Side-chain swaps in a nanobody directed at the phosphohistidine phosphatase SixA

The target was SixA from Gemmataceae: MRLLLVRHAEAVPLAGDGISSDFHRPLTDFGKAQAAALGEALRARNVAPAMIVTSPLVRAIQTAETLVKALTPGKEFLVTERLASGELKPRKLSKLVDEIDGTPLLIGHMPDMGRYAGWLIGAGDDGVDFDKAAVACINCRHEVAKGAGVLEWLIPPAWFLPT

The starting binder was a nanobody (VHH): QVQLVEYGGGSVQAGGYLRLSCVASGSIFIIPTMGWYRQAPGKERELVASITITGNTKYADSVKGRFTISRDNAKNTVYLQMNSLKPEDTAVYYCAASLGYGGKFDYWGQGTQVTVSS

Co-folded model of the target and the binder:
């Protein structure tokens, strides 16, 4: 099973602009552009997930909405607390992922996504770093478990955004 | 399979209030959209209110300003606070859930009776 791991795009900071909680922080205009560019980059390379699964935080939902338009138009996406910031437990998330037919695209947060990627490929907690809107592909041949994955590629947004 | 169970229906005098709740079970995922429909005898079922995970709401014009929808994502529970109730609000109220952000609701509760007397 291949997994696509995505860190949500750039979000508005928590301070002073009518944003009362971390949960409700939306994408910036640049964050929306990052997510759109990510979707187009994946589509152009024929990378189509069978299912998009996201954190319930607004910035992750908005990233998922943008990716659906590019990659899985007209399809629904799934939302789980197991991808929420600070809630990712690798074994629990892996059990959920095993219930999905085909390649899931998972949208989450740092440091959670880097730690999950490291756990899958047998690297340490800081072995994989994700920029906002970065995407990784990890191939788990048999099961989604500790050390069961191979990192096939990791693409930061600088590779698909204009300089 | 998602199952929906409504609570809080009953009888009240005009100008009164009721609070409905609906608990969704059987999914490990947060339900994207939950809502309330109602059906009076001899009438078509109509949307009352809906709410998404992010808190975006829709209301029927007939209830706007009087009814408030809210949810608890962790419990997959939706609430309908019904204030300033009118006899015209008398209906069976159905909880509904959608697995997506589209307008199609896939799962329905059994319904709970709300009766508003003059």
């Amino acid at each position: 099973m291949r997994l696509l791991l995505v860190r949500h795009a750039e979000a508005v900071p928590l301070a002073g602009d009518g944003i009362s909680s971390d949960f409700h922080r939306p994408l910036t205009d640049f964050g929306k552009a990052q997510a759109a560019a990510l979707g187009e980059a994946l589509r152009a390379r024929n990378v189509a997930p069978a299912m998009i699964v996201t954190s319930p935080l607004v910035r992750a939902i908005q990233t998922a909405e943008t990716l659906v338009k590019a990659l899985t138009p007209g399809k629904e996406f799934l939302v789980t607390e197991r991808l929420a910031s600070g809630e990712l437990k690798p074994r629990k998330l892996s059990k959920l992922v095993d219930e999905i037919d085909g390649t899931p695209l998972l949208i989450g947060h740092m440091p959670d996504m880097g730690r999950y990627a490291g756990w899958l490929i047998g690297a340490g907690d800081d072995g994989v770093d994700f920029d906002k809107a970065a995407v990784a592909c990890i191939n788990c041949r048999h099961e989604v478990a500790k050390g069961a994955g191979v990192l096939e590629w990791l693409i930061p947004p600088a590779w698909f955004l204009p300089t | 399979q998602v199952q929906l169970v409504e609570y809080g229906g009953g009888s009240v005098q005009a100008g009164g209030y009721l609070r409905l709740s609906c608990v969704a079970s059987g999914s490990i995922f947060i339900i994207p959209t939950m809502g309330w429909y109602r059906q009076a005898p001899g009438k078509e079922r109509e949307l009352v209110a809906s709410i998404t995970i992010t808190g975006n709401t829709k209301y029927a014009d007939s209830v706007k300003g009087r009814f408030t929808i809210s949810r608890d994502n962790a419990k997959n529970t939706v609430y309908l606070q019904m204030n300033s109730l009118k006899p015209e609000d008398t209906a069976v109220y159905y909880c509904a859930a959608s697995l997506g952000y589209g307008g199609k609701f896939d799962y329905w509760g059994q319904g709970t009776q709300v009766t508003v007397s003059s």

The site centred on a target strand containing L78 and V79, bordered by loop residues P56, E76 and F77 and helical residues V58, I61, E81 and L96. The binder's CDR1 lay against this strand, with I30 hydrogen bonded to V79, backbone to backbone. CDR2 reached V79, V58 and I61, while CDR3 met E76 and F77. Nanobody numbering is sequential along the chain, and every swap was made in the binder. All structures and binding outcomes came from computational prediction, and none was measured.

1. The CDR1 swap I28->K was predicted to bind more tightly than the starting design. Isoleucine had only packed against the target's L96. Lysine kept that contact and added a salt bridge with the target's E99, probably because its hydrocarbon stem could cover the leucine while its charged tip reached the carboxylate. This mutant became the best design so far.

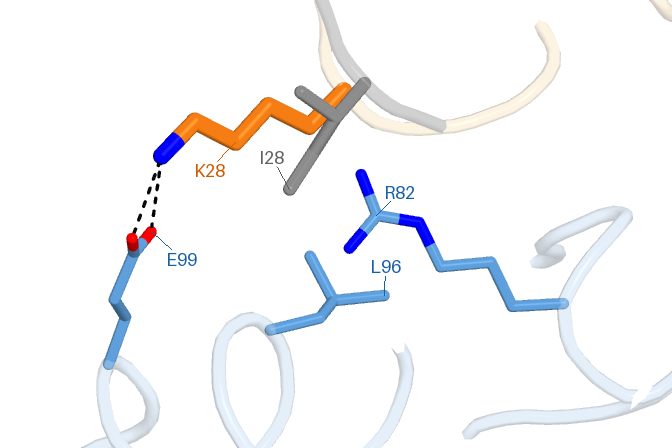
The I28->K swap near target residues R82, L96 and E99, with the old side chain gray, the new one orange and the target's residues blue. These views use one predicted model apiece and draw its polar contacts as dashes; a bond that most other predictions lack is treated as absent in the text.

2. Combining I30->Y in CDR1 with I53->V and T54->S in CDR2 was predicted to destabilize the complex severely, and the mutant was dropped. I30 had lain against the target's P56, V79, T80 and E81, I53 against P56 and V79, and T54 against V58 and I61. No reliable pose emerged, so added bulk in CDR1 and trimmed packing in CDR2 both remained possible causes.

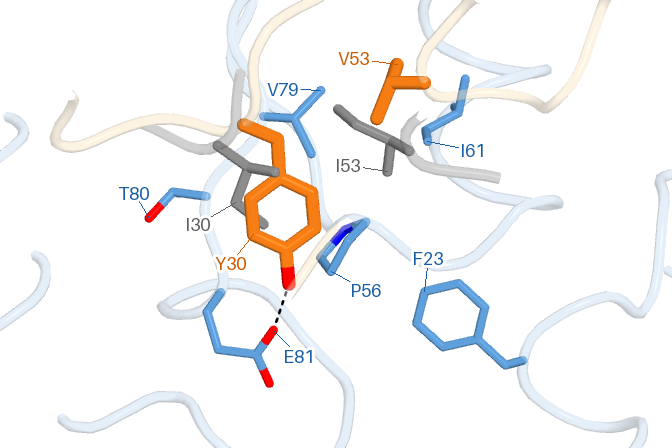
The I30->Y and I53->V swaps near target residues P56, I61, V79 and E81.

3. A mutant carrying F29->L, I30->H and G100->A was far inferior by the score. F29 had covered the target's L78, V79 and L96, next to I30 on the strand, whereas G100 in CDR3 had only grazed the target's E76. The mutant could not be placed with confidence. Disturbing two adjacent hydrophobic contacts was a plausible explanation, though untested.

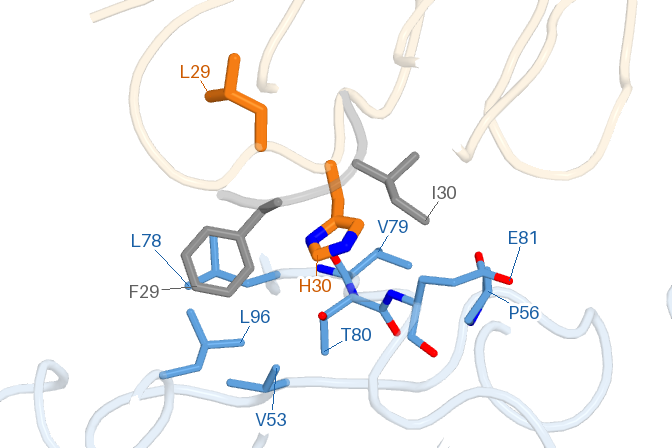
The I30->H and F29->L swaps near target residues L78, V79 and L96, with the mutant overlaid on the earlier design's pose.

4. With I30->F and G100->Y, the nanobody was predicted to bind much more weakly, and its position was uncertain. Phenylalanine preserved hydrophobicity but might have crowded the backbone bond to the target's V79. Tyrosine might equally have burdened a loop that relied on glycine's flexibility.

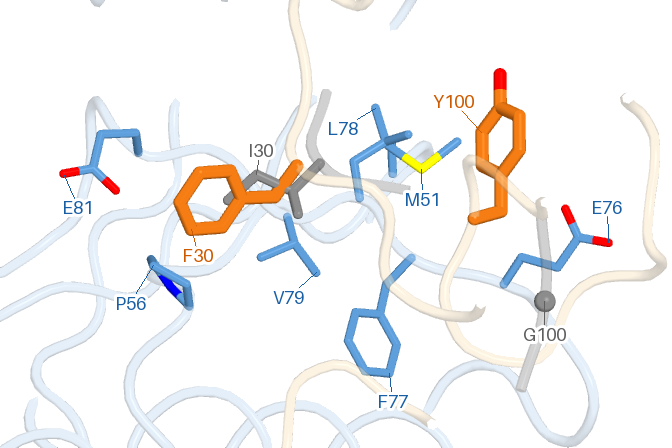
The I30->F and G100->Y swaps near target residues P56, E76, L78 and V79.

5. On its own, F29->L was predicted to destabilize the complex greatly, leaving no dependable pose. This single swap suggested that hydrophobicity was insufficient at position 29, and that the target's L78, V79 and L96 needed the breadth of an aromatic ring. It could also have accounted for the result of mutant 3.

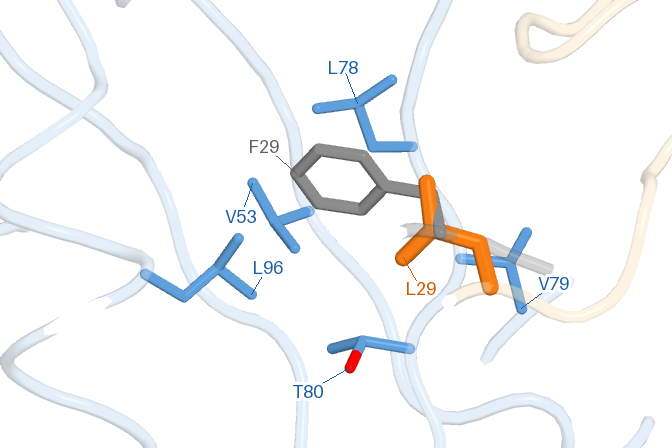
The F29->L swap near target residues L78, V79 and L96.

6. Pairing K28->D with I30->S left predicted binding about unchanged. Aspartate lost the salt bridge to the target's E99 and only brushed T80, R82 and L96. Serine kept the backbone bond and packing with V79 but gave up the other contacts of I30, and the binder's I53 left P56 and V79. In possible compensation, the binder's Y101 gained packing on I61 and E65 and a backbone bond with F77. Neither swap was retained.

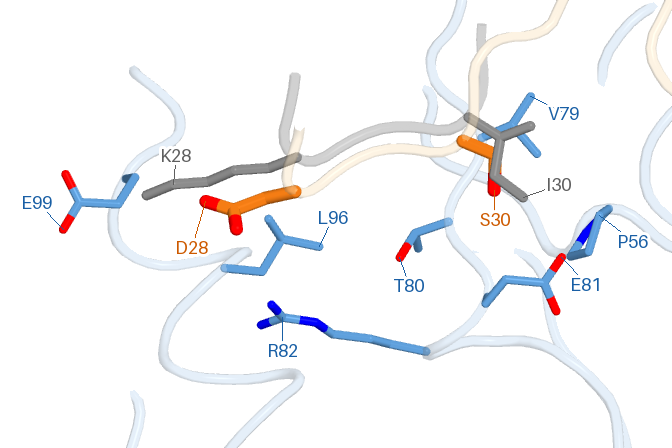
The I30->S and K28->D swaps near target residues V79, R82, L96 and E99.

7. The CDR3 swap L99->D was essentially level by the score. Neither leucine nor aspartate made a lasting contact with the target, which probably explained why so large a chemical change mattered so little. The binder's K28 gained some packing on the target's E99, but the best design so far remained mutant 1.

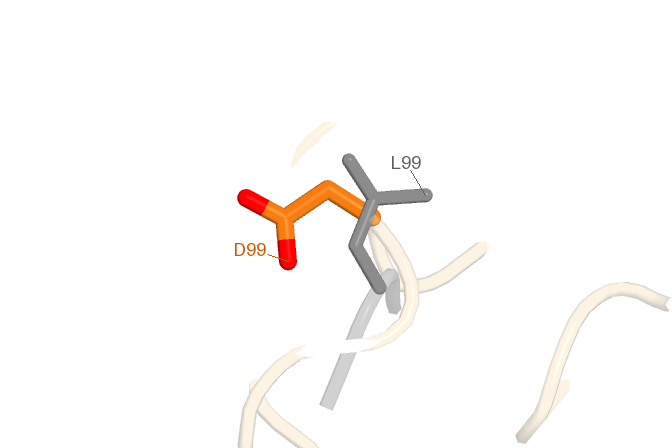
The L99->D swap, with no target residue near enough to be drawn.

8. Together, I30->F, T52->S and G100->Y were predicted to weaken binding sharply. This was mutant 4 with an extra swap at a CDR2 position that had no persistent contact with the target. A credible pose was again absent, so serine did not rescue the aromatic pair.

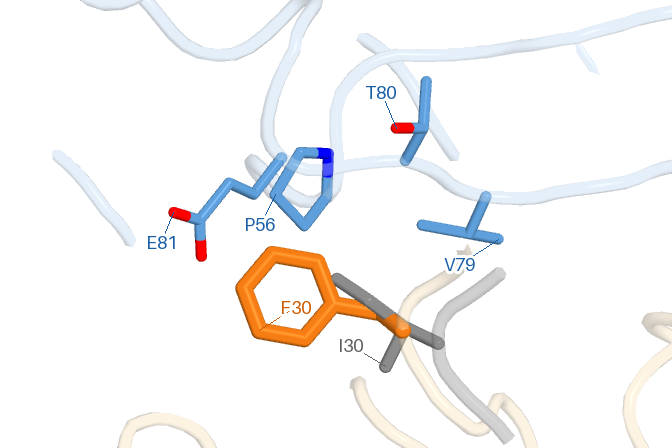
The I30->F swap near target residues P56, V79, T80 and E81.

9. The double mutant F29->L and L99->F scored as far inferior and had no well-defined pose. Since F29->L had done the same alone, losing the ring against the target's L78, V79 and L96 was a sufficient explanation. A new ring at binder position 99, which had made no stable contact, did not make up for it.

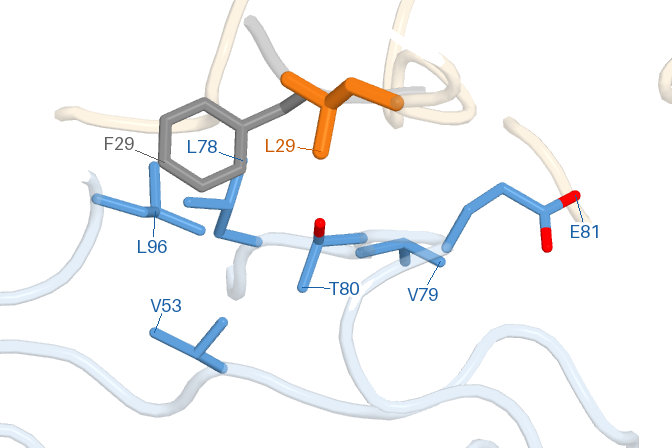
The F29->L swap near target residues L78, V79, T80 and L96.

10. Introducing F29->H, I30->L and T54->I was predicted to destabilize the complex heavily. Histidine offered the target's hydrophobic patch a smaller, more polar ring, leucine moved the branch point beside V79, and isoleucine added bulk beside V58 and I61. Without a trustworthy pose, these effects could not be separated.

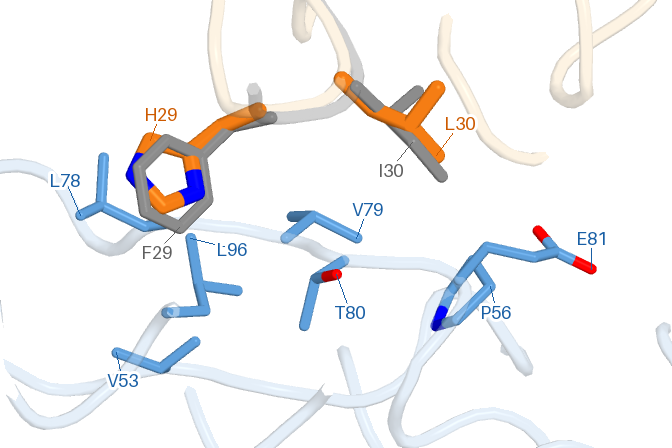
The F29->H and I30->L swaps near target residues P56, L78, V79 and L96, with the mutant overlaid on the earlier design's pose.

11. The combination of F29->W, L99->S and Y101->L was predicted to bind more tightly. Tryptophan kept the target's L78 and L96, lost V79, and gained V53, T80 and I100. In the binder, S99 still made no lasting contact, and L101 packed on the target's F77 as tyrosine had. The indole's wider hydrophobic coverage was the likeliest source of the gain, although it was not tested alone. All three swaps entered the best design so far.

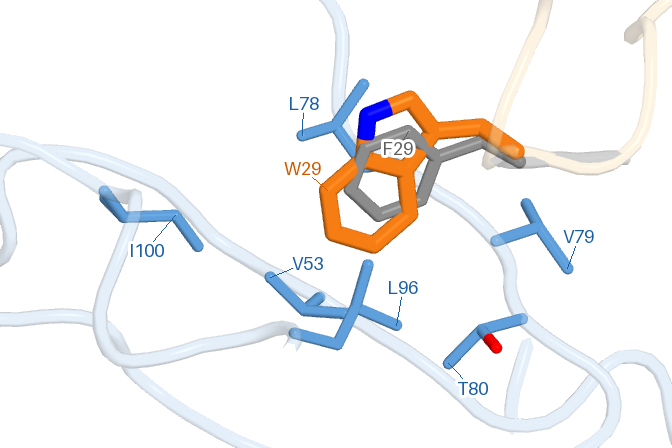
The F29->W swap near target residues V53, L78, T80, L96 and I100.

12. With I30->Y, G100->Y and G102->P, predicted binding was much weaker. Y30 kept the backbone bond to the target's V79 and hydrogen bonded to E81, while Y100 packed on L78 and P102 grazed E76. However, the pose shifted: CDR2 exchanged P56 and V58 for E65 and F77, and the binder's L101 lost F77. The new contacts apparently did not repay this displacement.

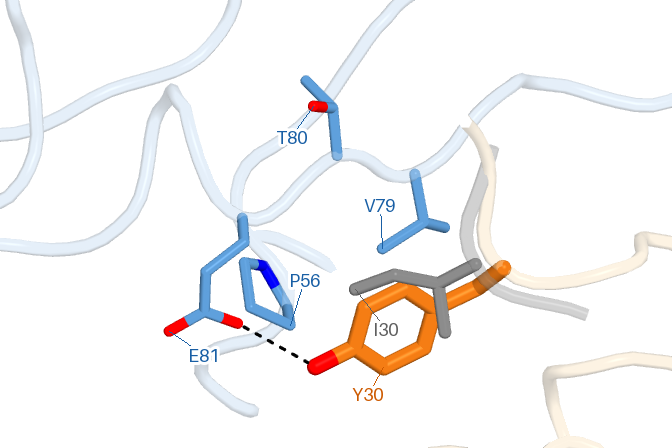
The I30->Y swap near target residues P56, V79, T80 and E81.

13. The CDR3 swaps L101->N and G102->S were predicted to stabilize the complex. Leucine had only packed on the target's F77. Asparagine kept that packing and added both backbone and side-chain hydrogen bonding with E76, as suited a small amide beside an acidic residue. S102 lightly touched E76, and the binder's framework residue A74 gained packing on the target's E81. The hydrogen bonds probably mattered most, though neither swap was isolated, and both were carried forward.

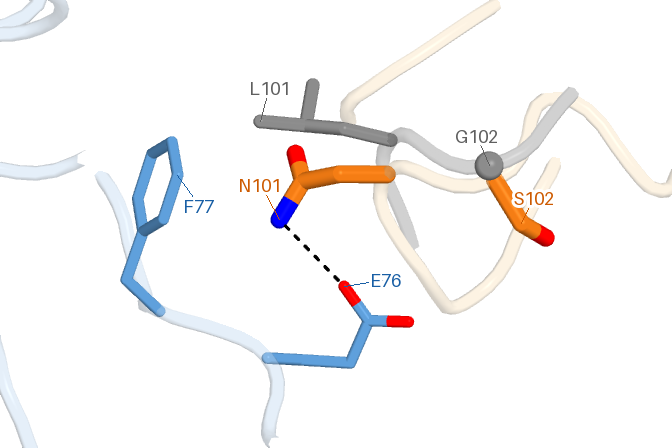
The L101->N and G102->S swaps near target residues E76 and F77.

14. Making N101->P and S102->R gave a mutant that was inferior by the score. Proline, which cannot donate a hydrogen bond, merely packed on the target's E76 and lost F77, and the binder's A74 lost E81. Arginine formed a salt bridge with E76, but this apparently did not offset the losses. The best design so far remained mutant 13.

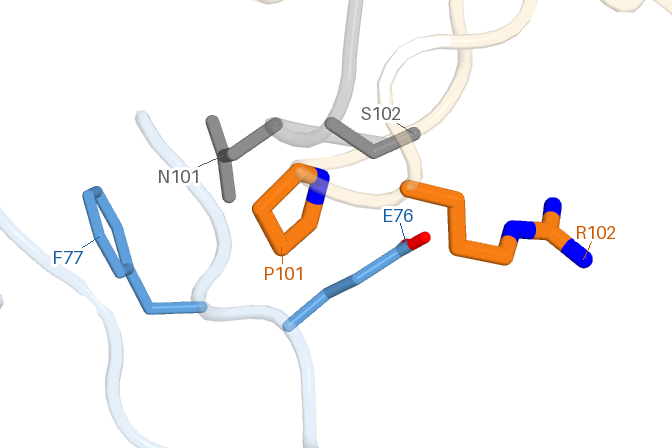
The N101->P and S102->R swaps near target residues E76 and F77.

15. A mutant with I30->G, G100->P and N101->D was predicted to bind far more weakly, and in a different pose. G30 had left the target strand and only skimmed F23, while P100 took its place against V79, T80 and E81. D101 abandoned E76 and F77 for a hydrogen bond to T80, which put its negative charge near E81. Both the lost strand pairing and charge repulsion may have contributed.

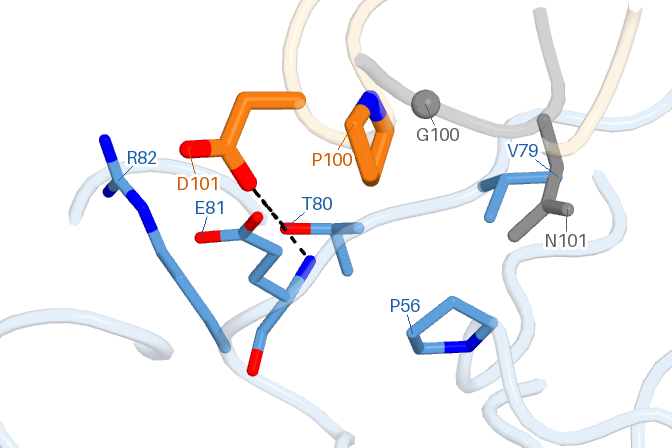
The N101->D and G100->P swaps near target residues V79, T80 and E81, with the previous binder overlaid on the new pose.

16. The swaps W29->F, I30->F and G100->T were predicted to destabilize the complex markedly, and no convincing pose was found. Phenylalanine at 29 presumably surrendered the indole's extra reach, but it had supported a pose in earlier designs. Suspicion therefore fell more on the ring at 30 or the loss of glycine at 100.

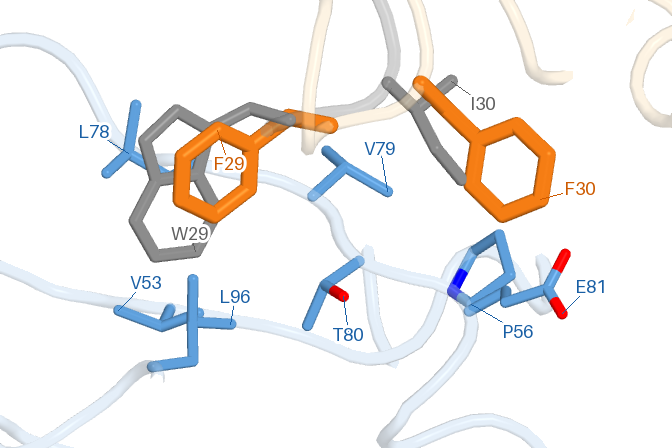
The W29->F and I30->F swaps near target residues V53, L78, V79 and L96.

17. By the score, I53->P with G100->Y and S102->N was greatly inferior, and the mutant lacked a reliable placement. Proline might have distorted CDR2 where isoleucine had covered the target's P56 and V79. The other swaps altered CDR3 residues that had only brushed E76, so the earlier contacts did not identify the cause.

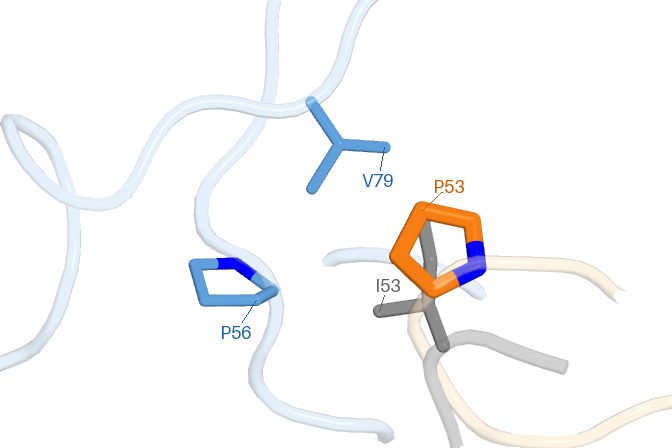
The I53->P swap near target residues P56 and V79.

18. The pair I30->G and S102->R was predicted to bind much more weakly, with no pose that could be trusted. Glycine removed the side chain that had covered the target's P56, V79, T80 and E81, and may have loosened the backbone pairing. Because R102 had been compatible with a pose in mutant 14, glycine was the likelier cause.

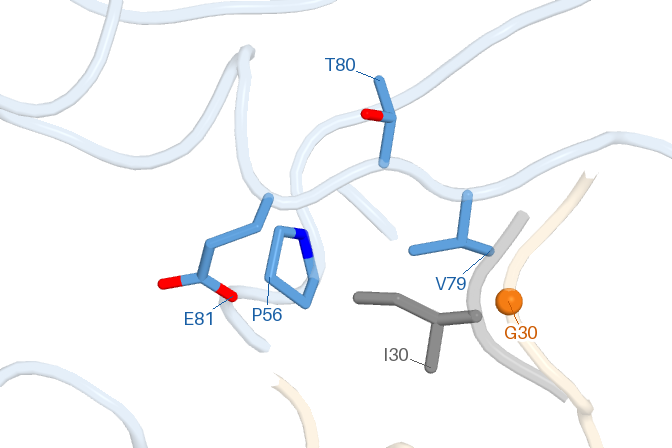
The I30->G swap near target residues P56, V79, T80 and E81, with the mutant overlaid on the earlier design's pose.

The best design overall was mutant 13, which carried I28->K, F29->W, L99->S, Y101->N and G102->S relative to the start. It had a confidently modelled interface and was predicted to bind far more tightly than the starting nanobody.

Its sequence was: QVQLVEYGGGSVQAGGYLRLSCVASGSKWIIPTMGWYRQAPGKERELVASITITGNTKYADSVKGRFTISRDNAKNTVYLQMNSLKPEDTAVYYCAASSGNSGKFDYWGQGTQVTVSS

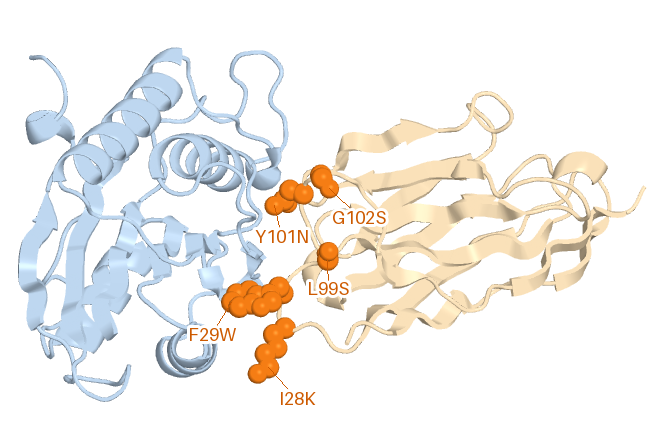
The whole final complex, with the target pale blue, the binder pale orange and the side chains that differ from the start as orange spheres.

The predictions favored a binder anchored by CDR1 along the target strand. Position 29 called for a large hydrophobic aromatic, with tryptophan spanning the target's V53, L78, T80, L96 and I100. Position 30 supplied the backbone bond to V79 and was best left as isoleucine, although serine was tolerated in one combination. Lysine at 28 suited the target's neighbouring L96 and E99. In CDR2, I53 and T54 covered the target's P56, V79, V58 and I61, and in CDR3 a neutral hydrogen bond donor, N101, suited E76 and F77. Binder position 99 appeared permissive.

The clearest swap to avoid was leucine at 29. The predictions also disfavored mutants with aromatics or glycine at 30, proline or aspartate at 101, or any replacement of the binder's G100, although these were only examined alongside other swaps.